Mutating a nanobody against a universal stress protein

The target was a universal stress protein from a Dehalococcoidia bacterium. Its binding site was a mostly helical surface, with some strand and loop residues, that mixed hydrophobic side chains with polar and charged ones.

Target sequence: MYRSILVPLDSTPEAERALPHVRTLQAAVGGQVTLLLVAESAETTLAAVAEMFGASGSVRAAIERENTLEAVGQAYLRNVRDDVGKPGWRLLVAEGNPAEAIAEEAVRGGHDLVVMASHARRGLGRLLFGSVADEVIRRGRVPTLVVPDEDDEEE

Starting nanobody: QVQLVESGGGLVQAGGSLRLSCAASGFTRSIIYMGWYRQAPGKEREFVAAILLSGGSTYYADSVKGRFTISRDNAKNTVYLQMNSLKPEDTAVYYCAVLKLDVGRKGEFYRYWGQGTQVTVSS

Folding the sequences together gives this model.
């Protein structure tokens, strides 16, 4: 059964469409859940935070010192866990190519299911995955449940 | 998409106090900071205060340290700005702002603004 579920997220509501499915699976089989956020660049994240505040001198320095990709990413994942998850859900932040990081963590962390949303578009009976989900499936290392972004846009 | 609802502005005498509030609704889970900016007539918009929503760290402009306090109500995605010992120089339109994390869209952050609320401090 699915004892360790990996749930890749990207800080968007589209990716979070996976979460109701994760909740249902965990309720059925009692597995562990790990949320994973992958960011391509920590440098871009830090610069953006400091710049967006428009802060001077000491405030800018404090922001840059205290707001790493790890800290910011963990803050987002905690919001997800607090709102829709359970206290035992594990939180992981990684830097790099998303599909590669997801596939590597699925194996290295001993996860036996990946549950993720896709920014997929349906047309003419064909499912078109987003590039991240498509690549994770093609690597084929762990069973993957993909939640398409079809008629799910009720928010 | 995030909507911001501001309240609490008004007219107050120097030395007085006001409390501003800003509630965020819509997709709020990627909000990592909420805060306040202000713009006085003829001046550029400037940073006032911000709070990290998950860890509670707070940041203040030097001009308001010791007088203003930012706080939050996580259950309501609401932040407050308690403004004490107000001076005529604090007269401005105060804007609520949120900073959203968006690693799925090129790793950028988006800043959203409220409509602004007028604070007027008279002598």
């Amino acid at each position: 059964m699915y004892r360790s579920i990996l749930v890749p997220l990207d800080s968007t509501p589209e990716a979070e469409r996976a979460l109701p499915h994760v909740r249902t699976l965990q309720a059925a089989v009692g597995g562990q859940v790990t949320l994973l956020l992958v960011a391509e660049s920590a440098e871009t994240t830090l610069a953006a935070v400091a710049e967006m505040f428009g802060a001077s001198g000491s405030v800018r320095a404090a922001i840059e010192r205290e707001n790493t990709l790890e800290a910011v990413g963990q803050a987002y994942l905690r919001n997800v866990r607090d709102d829709v998850g359970k206290p035992g859900w594990r939180l992981l932040v990684a830097e790099g190519n998303p599909a590669e990081a997801i596939a590597e963590e699925a194996v290295r962390g001993g996860h036996d299911l990946v549950v993720m949303a896709s920014h997929a578009r349906r047309g003419l009976g064909r499912l078109l995955f987003g590039s991240v989900a498509d690549e994770v499936i093609r690597r084929g290392r762990v069973p993957t449940l993909v939640v398409p972004d079809e008629d799910d846009e009720e928010e | 998409q995030v909507q911001l609802v501001e309240s609490g502005g008004g007219l107050v005498q120097a030395g007085g106090s006001l409390r501003l509030s800003c509630a965020a609704s819509g997709f709020t889970r990627s909000i990592i900071y909420m805060g306040w900016y202000r713009q006085a007539p003829g001046k550029e918009r400037e940073f006032v205060a911000a709070i990290l929503l998950s860890g509670g760290s707070t940041y203040y402009a030097d001009s308001v340290k010791g007088r203003f306090t930012i706080s939050r109500d996580n259950a309501k995605n609401t932040v407050y700005l308690q403004m004490n010992s107000l001076k005529p120089e604090d007269t401005a339109v105060y804007y609520c702002a949120v900073l959203k994390l968006d690693v799925g869209r090129k790793g950028e952050f988006y800043r959203y603004w409220g409509q602004g609320t007028q604070v007027t401090v008279s002598s």

All structures and outcomes here were computed rather than measured, so they remain plausible but untested predictions. Residues are numbered sequentially along each chain, without an antibody numbering scheme. Each trial mutated the best nanobody so far, called the parent, and was compared with it.

Trial 1 changed L to D at position 101, in CDR3, and was predicted to be very harmful. The leucine had rested against target S11, V72 and Y76, with a backbone hydrogen bond to S11. The variant could not be placed reliably on the target. A charged carboxylate probably suited this largely hydrophobic spot poorly.

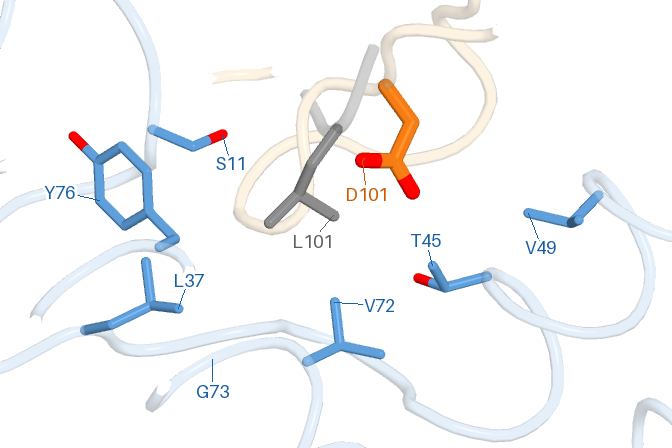
L to D at position 101, with the old side chain in gray, the new one in orange and target residues, including S11, V72 and Y76, in blue. Dashes in these pictures mark polar contacts in a single prediction; the discussion ignores those that don't recur across predictions.

Trial 2 combined S to R at position 30, S to D at position 57 and Y to V at position 59, and came out behind in the prediction. In CDR1, R30 formed salt bridges with target E16 and D83, but the nanobody shifted and its F27 left the target. In CDR2, the valine still touched target I63 but lacked the tyrosine's hydrogen bonds to E66 and N67. Position 57 made no lasting contact either way. The losses may have outweighed the new salt bridges.

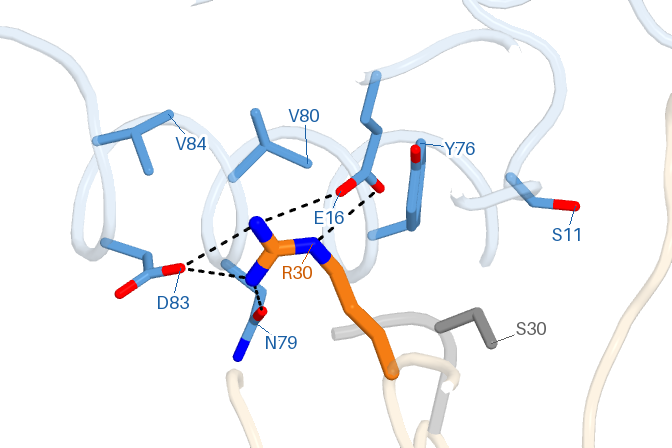
S to R at position 30, near target E16, Y76, N79 and D83.

Trial 3, Y to N at position 59 with G to D at position 104, gave a much poorer predicted binder. No dependable complex emerged. Asparagine may have been too short to replace the tyrosine against target I63, while aspartate may have disturbed the glycine's backbone hydrogen bond to target D10, itself acidic. The two effects could not be separated.

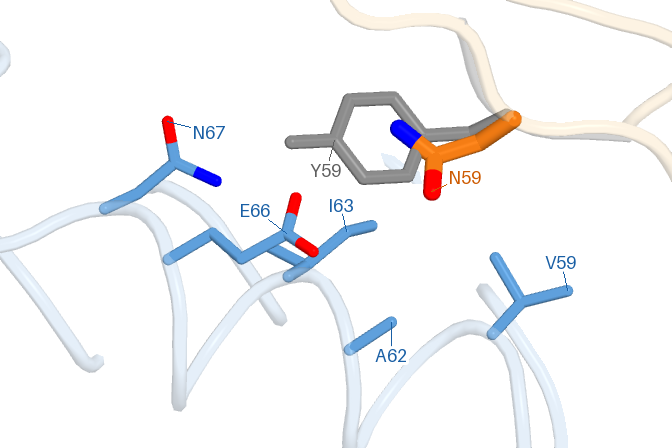
Y to N at position 59, overlaid on the parent's pose beside target I63, E66 and N67.

Trial 4 changed Y to W at position 33 and L to R at position 99, and the variant was predicted to bind more tightly. In CDR1, the larger ring kept target V49 and F53 and added M52 and I63, giving up a hydrogen bond to N67. In CDR3, arginine retained the leucine's contact with target M52 but not V49. Broader coverage of this hydrophobic patch plausibly helped, although neither mutation was tested alone. This variant became the parent.

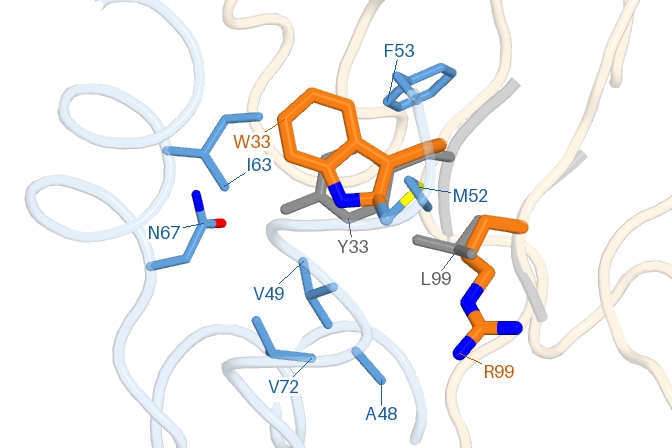
Y to W at position 33 and L to R at position 99, with target V49, M52, F53 and I63.

Trial 5 brought together R to S at position 29, I to G at position 31 and D to E at position 102, and fell far behind in the prediction. Its placement on the target was uncertain. Serine could not reproduce the arginine's salt bridges to target E16 and D83, and offered less surface to V80. Binder I31 had no stable contact, though glycine might have loosened CDR1, and D102 had bonded to target T45 through its backbone.

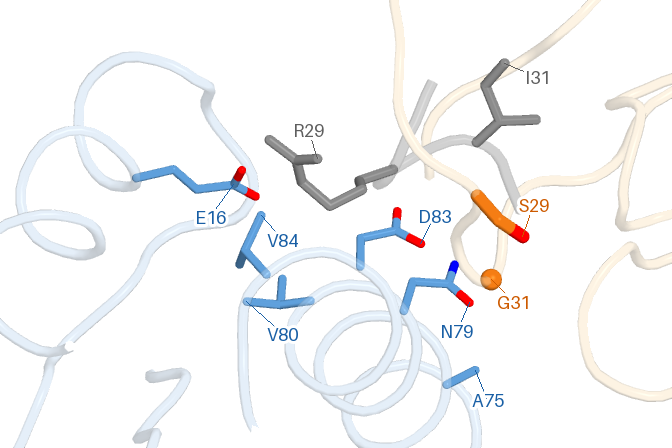
R to S at position 29 and I to G at position 31, overlaid on the parent's pose near target E16, N79 and D83.

Trial 6 changed F to L at position 27, R to P at position 29 and Y to W at position 110, producing a better predicted binder. Position 27 lost its contacts with target T12, P13 and E16. Proline gave up the salt bridges but kept the backbone hydrogen bond to target N79 and lay against E16, Y76 and V80. Binder W110 reached target M52, and I31 gained a backbone bond to N79. Proline may have steadied CDR1, but the gain belonged to the set, and all three mutations were carried forward.

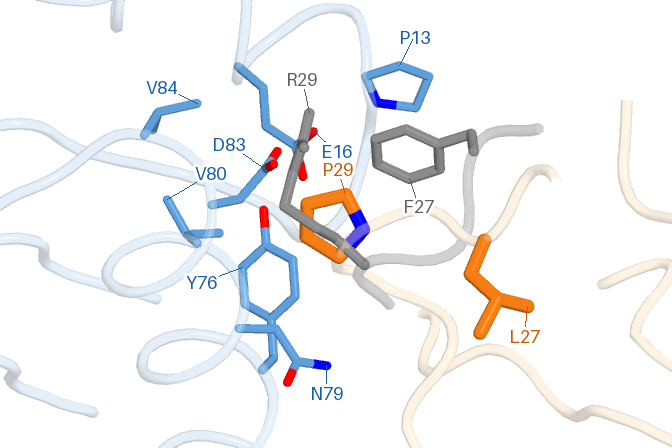
R to P at position 29 and F to L at position 27, with target P13, E16, Y76 and N79.

Trial 7 introduced S to R at position 30, I to L at position 31 and L to M at position 101, and was expected to give a much weaker binder. R30 again paired with target E16 and D83, but binder P29 lost its packing, suggesting competition for the same surface. Positions 31 and 101 lost their backbone hydrogen bonds, and methionine touched target V72 without the leucine's contact with Y76.

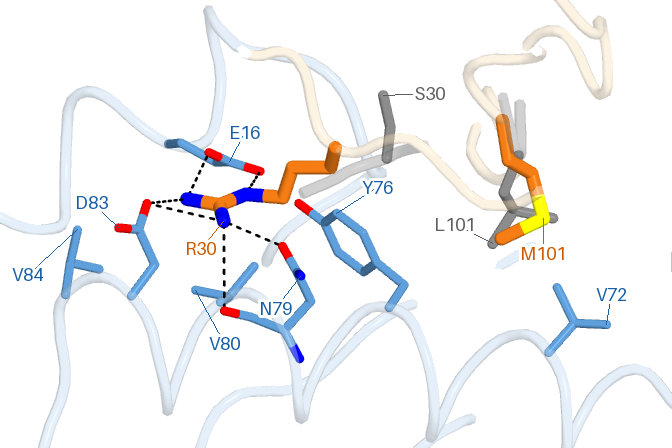
S to R at position 30 and L to M at position 101, with target E16, V72, Y76 and D83.

Trial 8, P to Y at position 29, was predicted to be strongly harmful. Tyrosine reached target L19 and hydrogen bonded to D83, yet the backbone bonds from binder positions 29 and 31 to target N79 disappeared. The bulky ring apparently rearranged CDR1, at a cost that its own contacts did not repay.

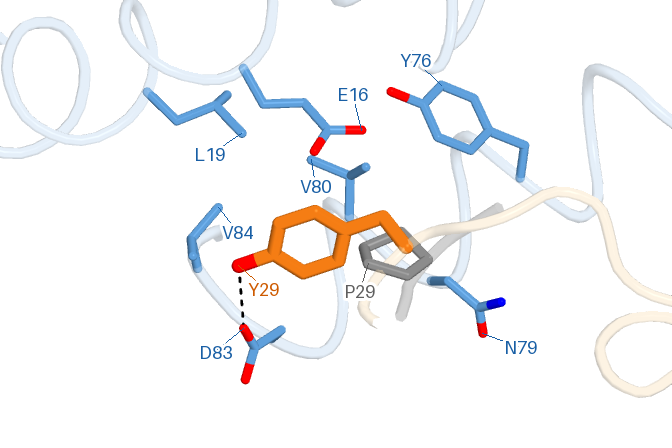
P to Y at position 29, among target E16, L19, N79 and D83.

Trial 9 changed V to S at position 103, and the variant was predicted to bind far more weakly. Valine had nestled against target D10, L37 and A39, with a backbone hydrogen bond to S11. Serine held no lasting contact, and the nanobody moved, losing some CDR1 contacts too. This suggested that the small hydrophobic side chain anchored CDR3.

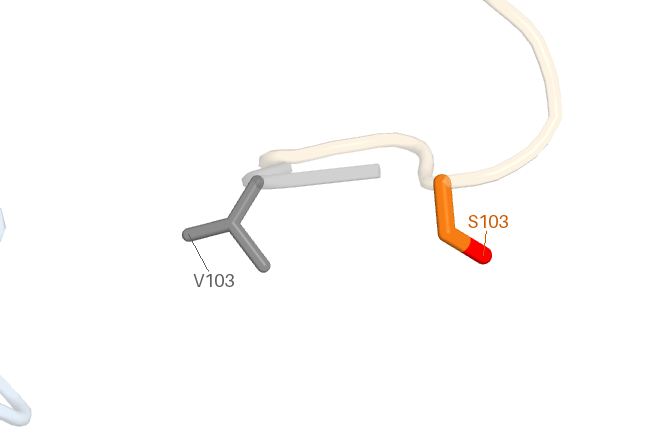
V to S at position 103, with the parent overlaid on the new pose and no target residue near enough to draw.

Trial 10 combined P to S at position 29, V to P at position 103 and R to Q at position 105, yielding a far poorer predicted binder. No convincing bound arrangement was found. Binder R105 had made no stable contact, so disturbing P29 and V103, both seated against the target, seemed the likelier cause.

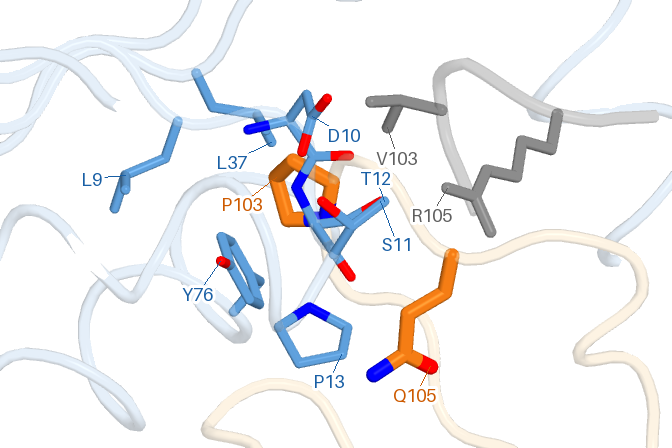
V to P at position 103 and R to Q at position 105, overlaid on the parent's pose near target D10, S11 and L37.

Trial 11 paired P to T at position 29 with Y to Q at position 59 and came out far behind in the prediction. The complex was too uncertain to show new contacts. Both mutations replaced a ring with a polar side chain, perhaps weakening the packing against target Y76 and V80 in one place and I63 in the other.

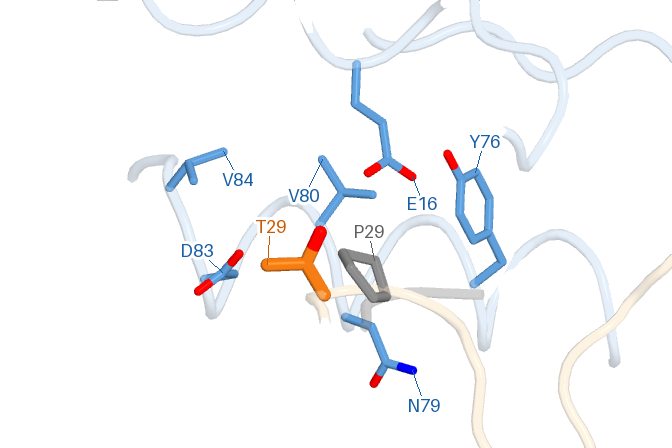
P to T at position 29, overlaid on the parent's pose beside target E16, Y76, N79 and V80.

Trial 12 changed L to H at position 101 and was predicted to be very harmful. As with aspartate, the variant had no reliable placement. Histidine is flatter and more polar than leucine, and together with the methionine variant it suggested that target V72 and Y76 favored leucine's branched shape as well as its hydrophobicity.

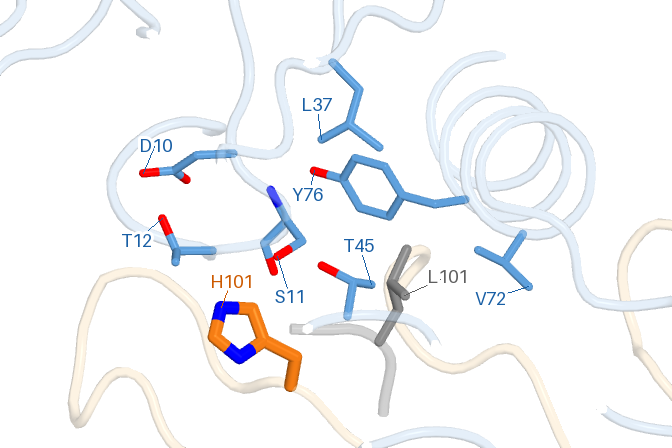
L to H at position 101, overlaid on the parent's pose near target S11, V72 and Y76.

Trial 13, D to P at position 102, was expected to give a weaker binder. Aspartate had only grazed target S11 and T45. Proline settled against target A48 and V49, but neighboring binder V103 lost contact with target D10. Proline's restricted backbone may have strained the loop between L101 and V103.

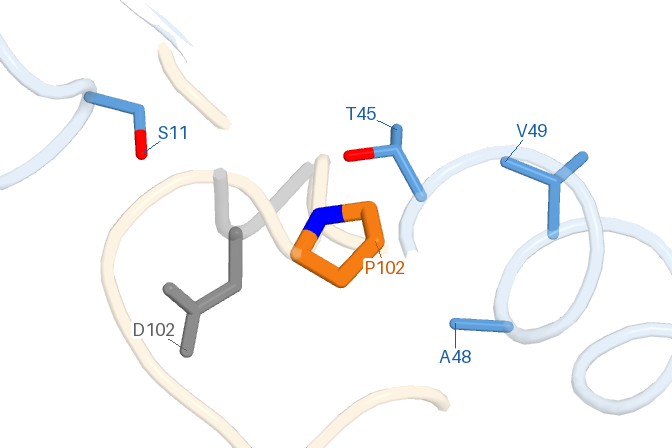
D to P at position 102, with target S11, T45, A48 and V49.

Trial 14 changed R to Y at position 99 and was predicted to be harmless, with no clear gain. Tyrosine kept the contact with target M52 and added F53, but lost the arginine's hydrogen bond to the M52 backbone. The exchange appeared roughly even, and the parent kept R99.

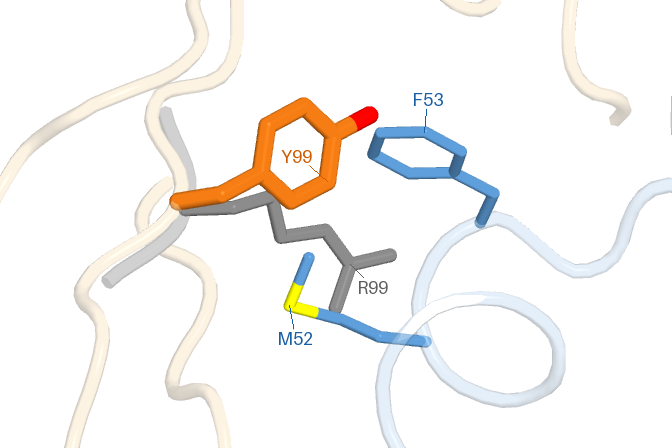
R to Y at position 99, beside target M52 and F53.

Trial 15 combined S to K at position 54, D to L at position 102 and W to F at position 110, and finished about level in the prediction. Lysine stayed against target A75 and R78, adding a hydrogen bond to N79 and a salt bridge to D82. Leucine only brushed target S11, and phenylalanine lost the contact with M52. Gains and losses may have cancelled, or each may have mattered little. None of these mutations was kept.

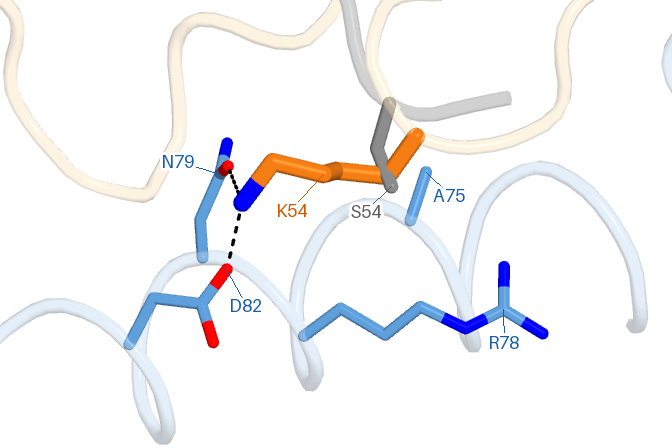
S to K at position 54, with target A75, R78, N79 and D82.

Trial 16, Y to W at position 59, was predicted to be helpful. Tyrosine had touched target I63 and E66 and hydrogen bonded to N67. Tryptophan covered those residues, extended to F53 and A62, and hydrogen bonded to E66 instead. Its larger ring and NH group probably suited this border between hydrophobic and polar surface. The variant became the parent.

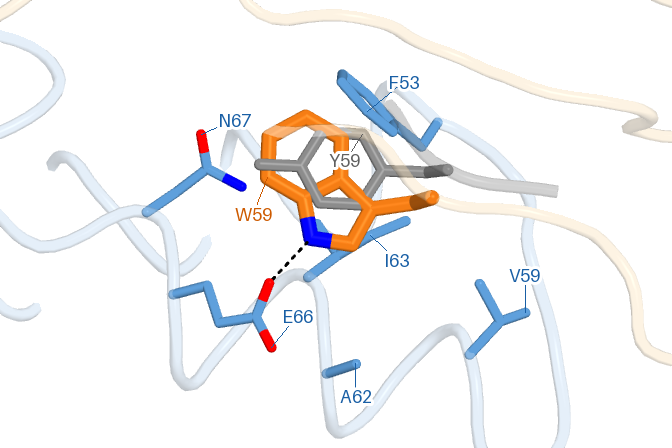
Y to W at position 59, among target F53, A62, I63, E66 and N67.

Trial 17 changed D to E at position 102 and left predicted binding about the same. Both acids merely skimmed target S11 and T45, so the extra length seemed unimportant, and D102 stayed. Although the parent differed, this hinted that the CDR1 mutations lay behind the result of trial 5.

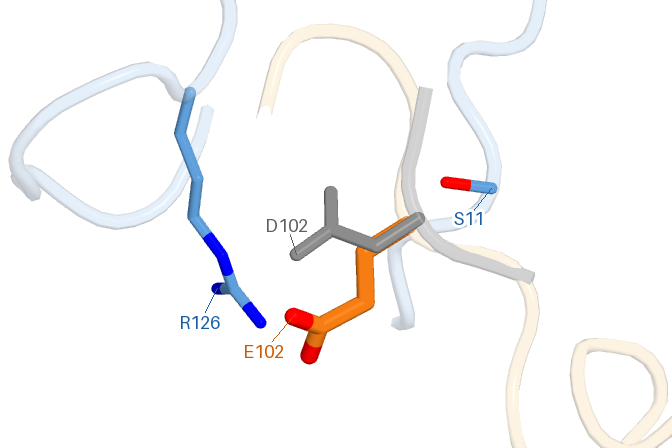
D to E at position 102, with target S11 and R126.

Trial 18 changed S to G at position 30 and S to T at position 54, giving a much poorer predicted binder. S30 had leaned on target Y76, while S54 had touched A75 and hydrogen bonded to R78. Both replacements made only glancing contact, the nanobody shifted, and its P29 let go of target Y76 and N79. Glycine's flexibility or threonine's branching could have been responsible.

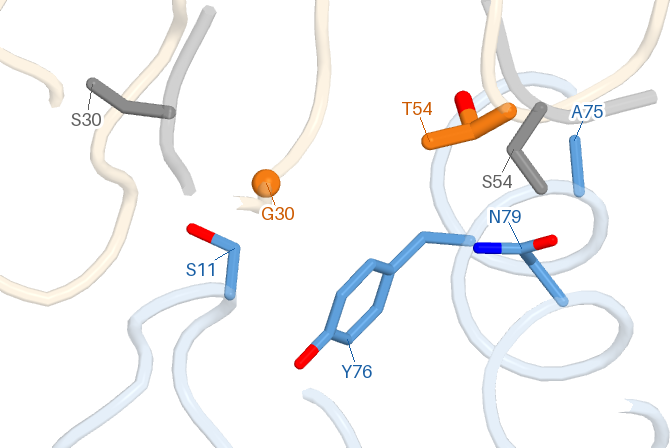
S to T at position 54 and S to G at position 30, with the parent overlaid on the new pose near target A75, Y76 and N79.

The best design overall came from trial 16 and was expected to be a much stronger binder than the starting nanobody, with a confidently modelled interface. It carried L27, P29, W33, W59, R99 and W110.

Final nanobody: QVQLVESGGGLVQAGGSLRLSCAASGLTPSIIWMGWYRQAPGKEREFVAAILLSGGSTWYADSVKGRFTISRDNAKNTVYLQMNSLKPEDTAVYYCAVRKLDVGRKGEFWRYWGQGTQVTVSS

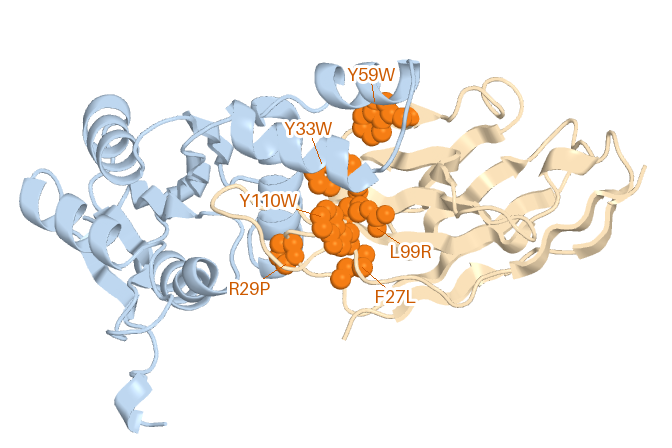
The final complex, with the target in pale blue, the nanobody in pale orange and the side chains that differ from the start as orange spheres.

The predictions favored large aromatic side chains over the target patch around M52, F53 and I63. The clearest evidence was for binder W59, while W33 and W110 arrived with other mutations, and position 99 accepted arginine or tyrosine. In CDR3 they favored branched hydrophobic residues, with L101 against target V72 and Y76, and V103 against target L37 and A39. Along the target helix bearing Y76 and N79, they favored proline at binder position 29, serine at 30, and CDR1 backbone hydrogen bonds to N79.

The mutations to avoid, by these predictions, were polar residues at binder positions 101 and 103, tyrosine at 29, and proline at the otherwise tolerant 102. Designs with a nonaromatic residue at 59, serine or threonine at 29, or arginine or glycine at 30 also fell behind, though always alongside other mutations. No variant that added a salt bridge came out ahead, so the predictions favored extending hydrophobic coverage while keeping the CDR1 backbone and CDR3 anchors in place.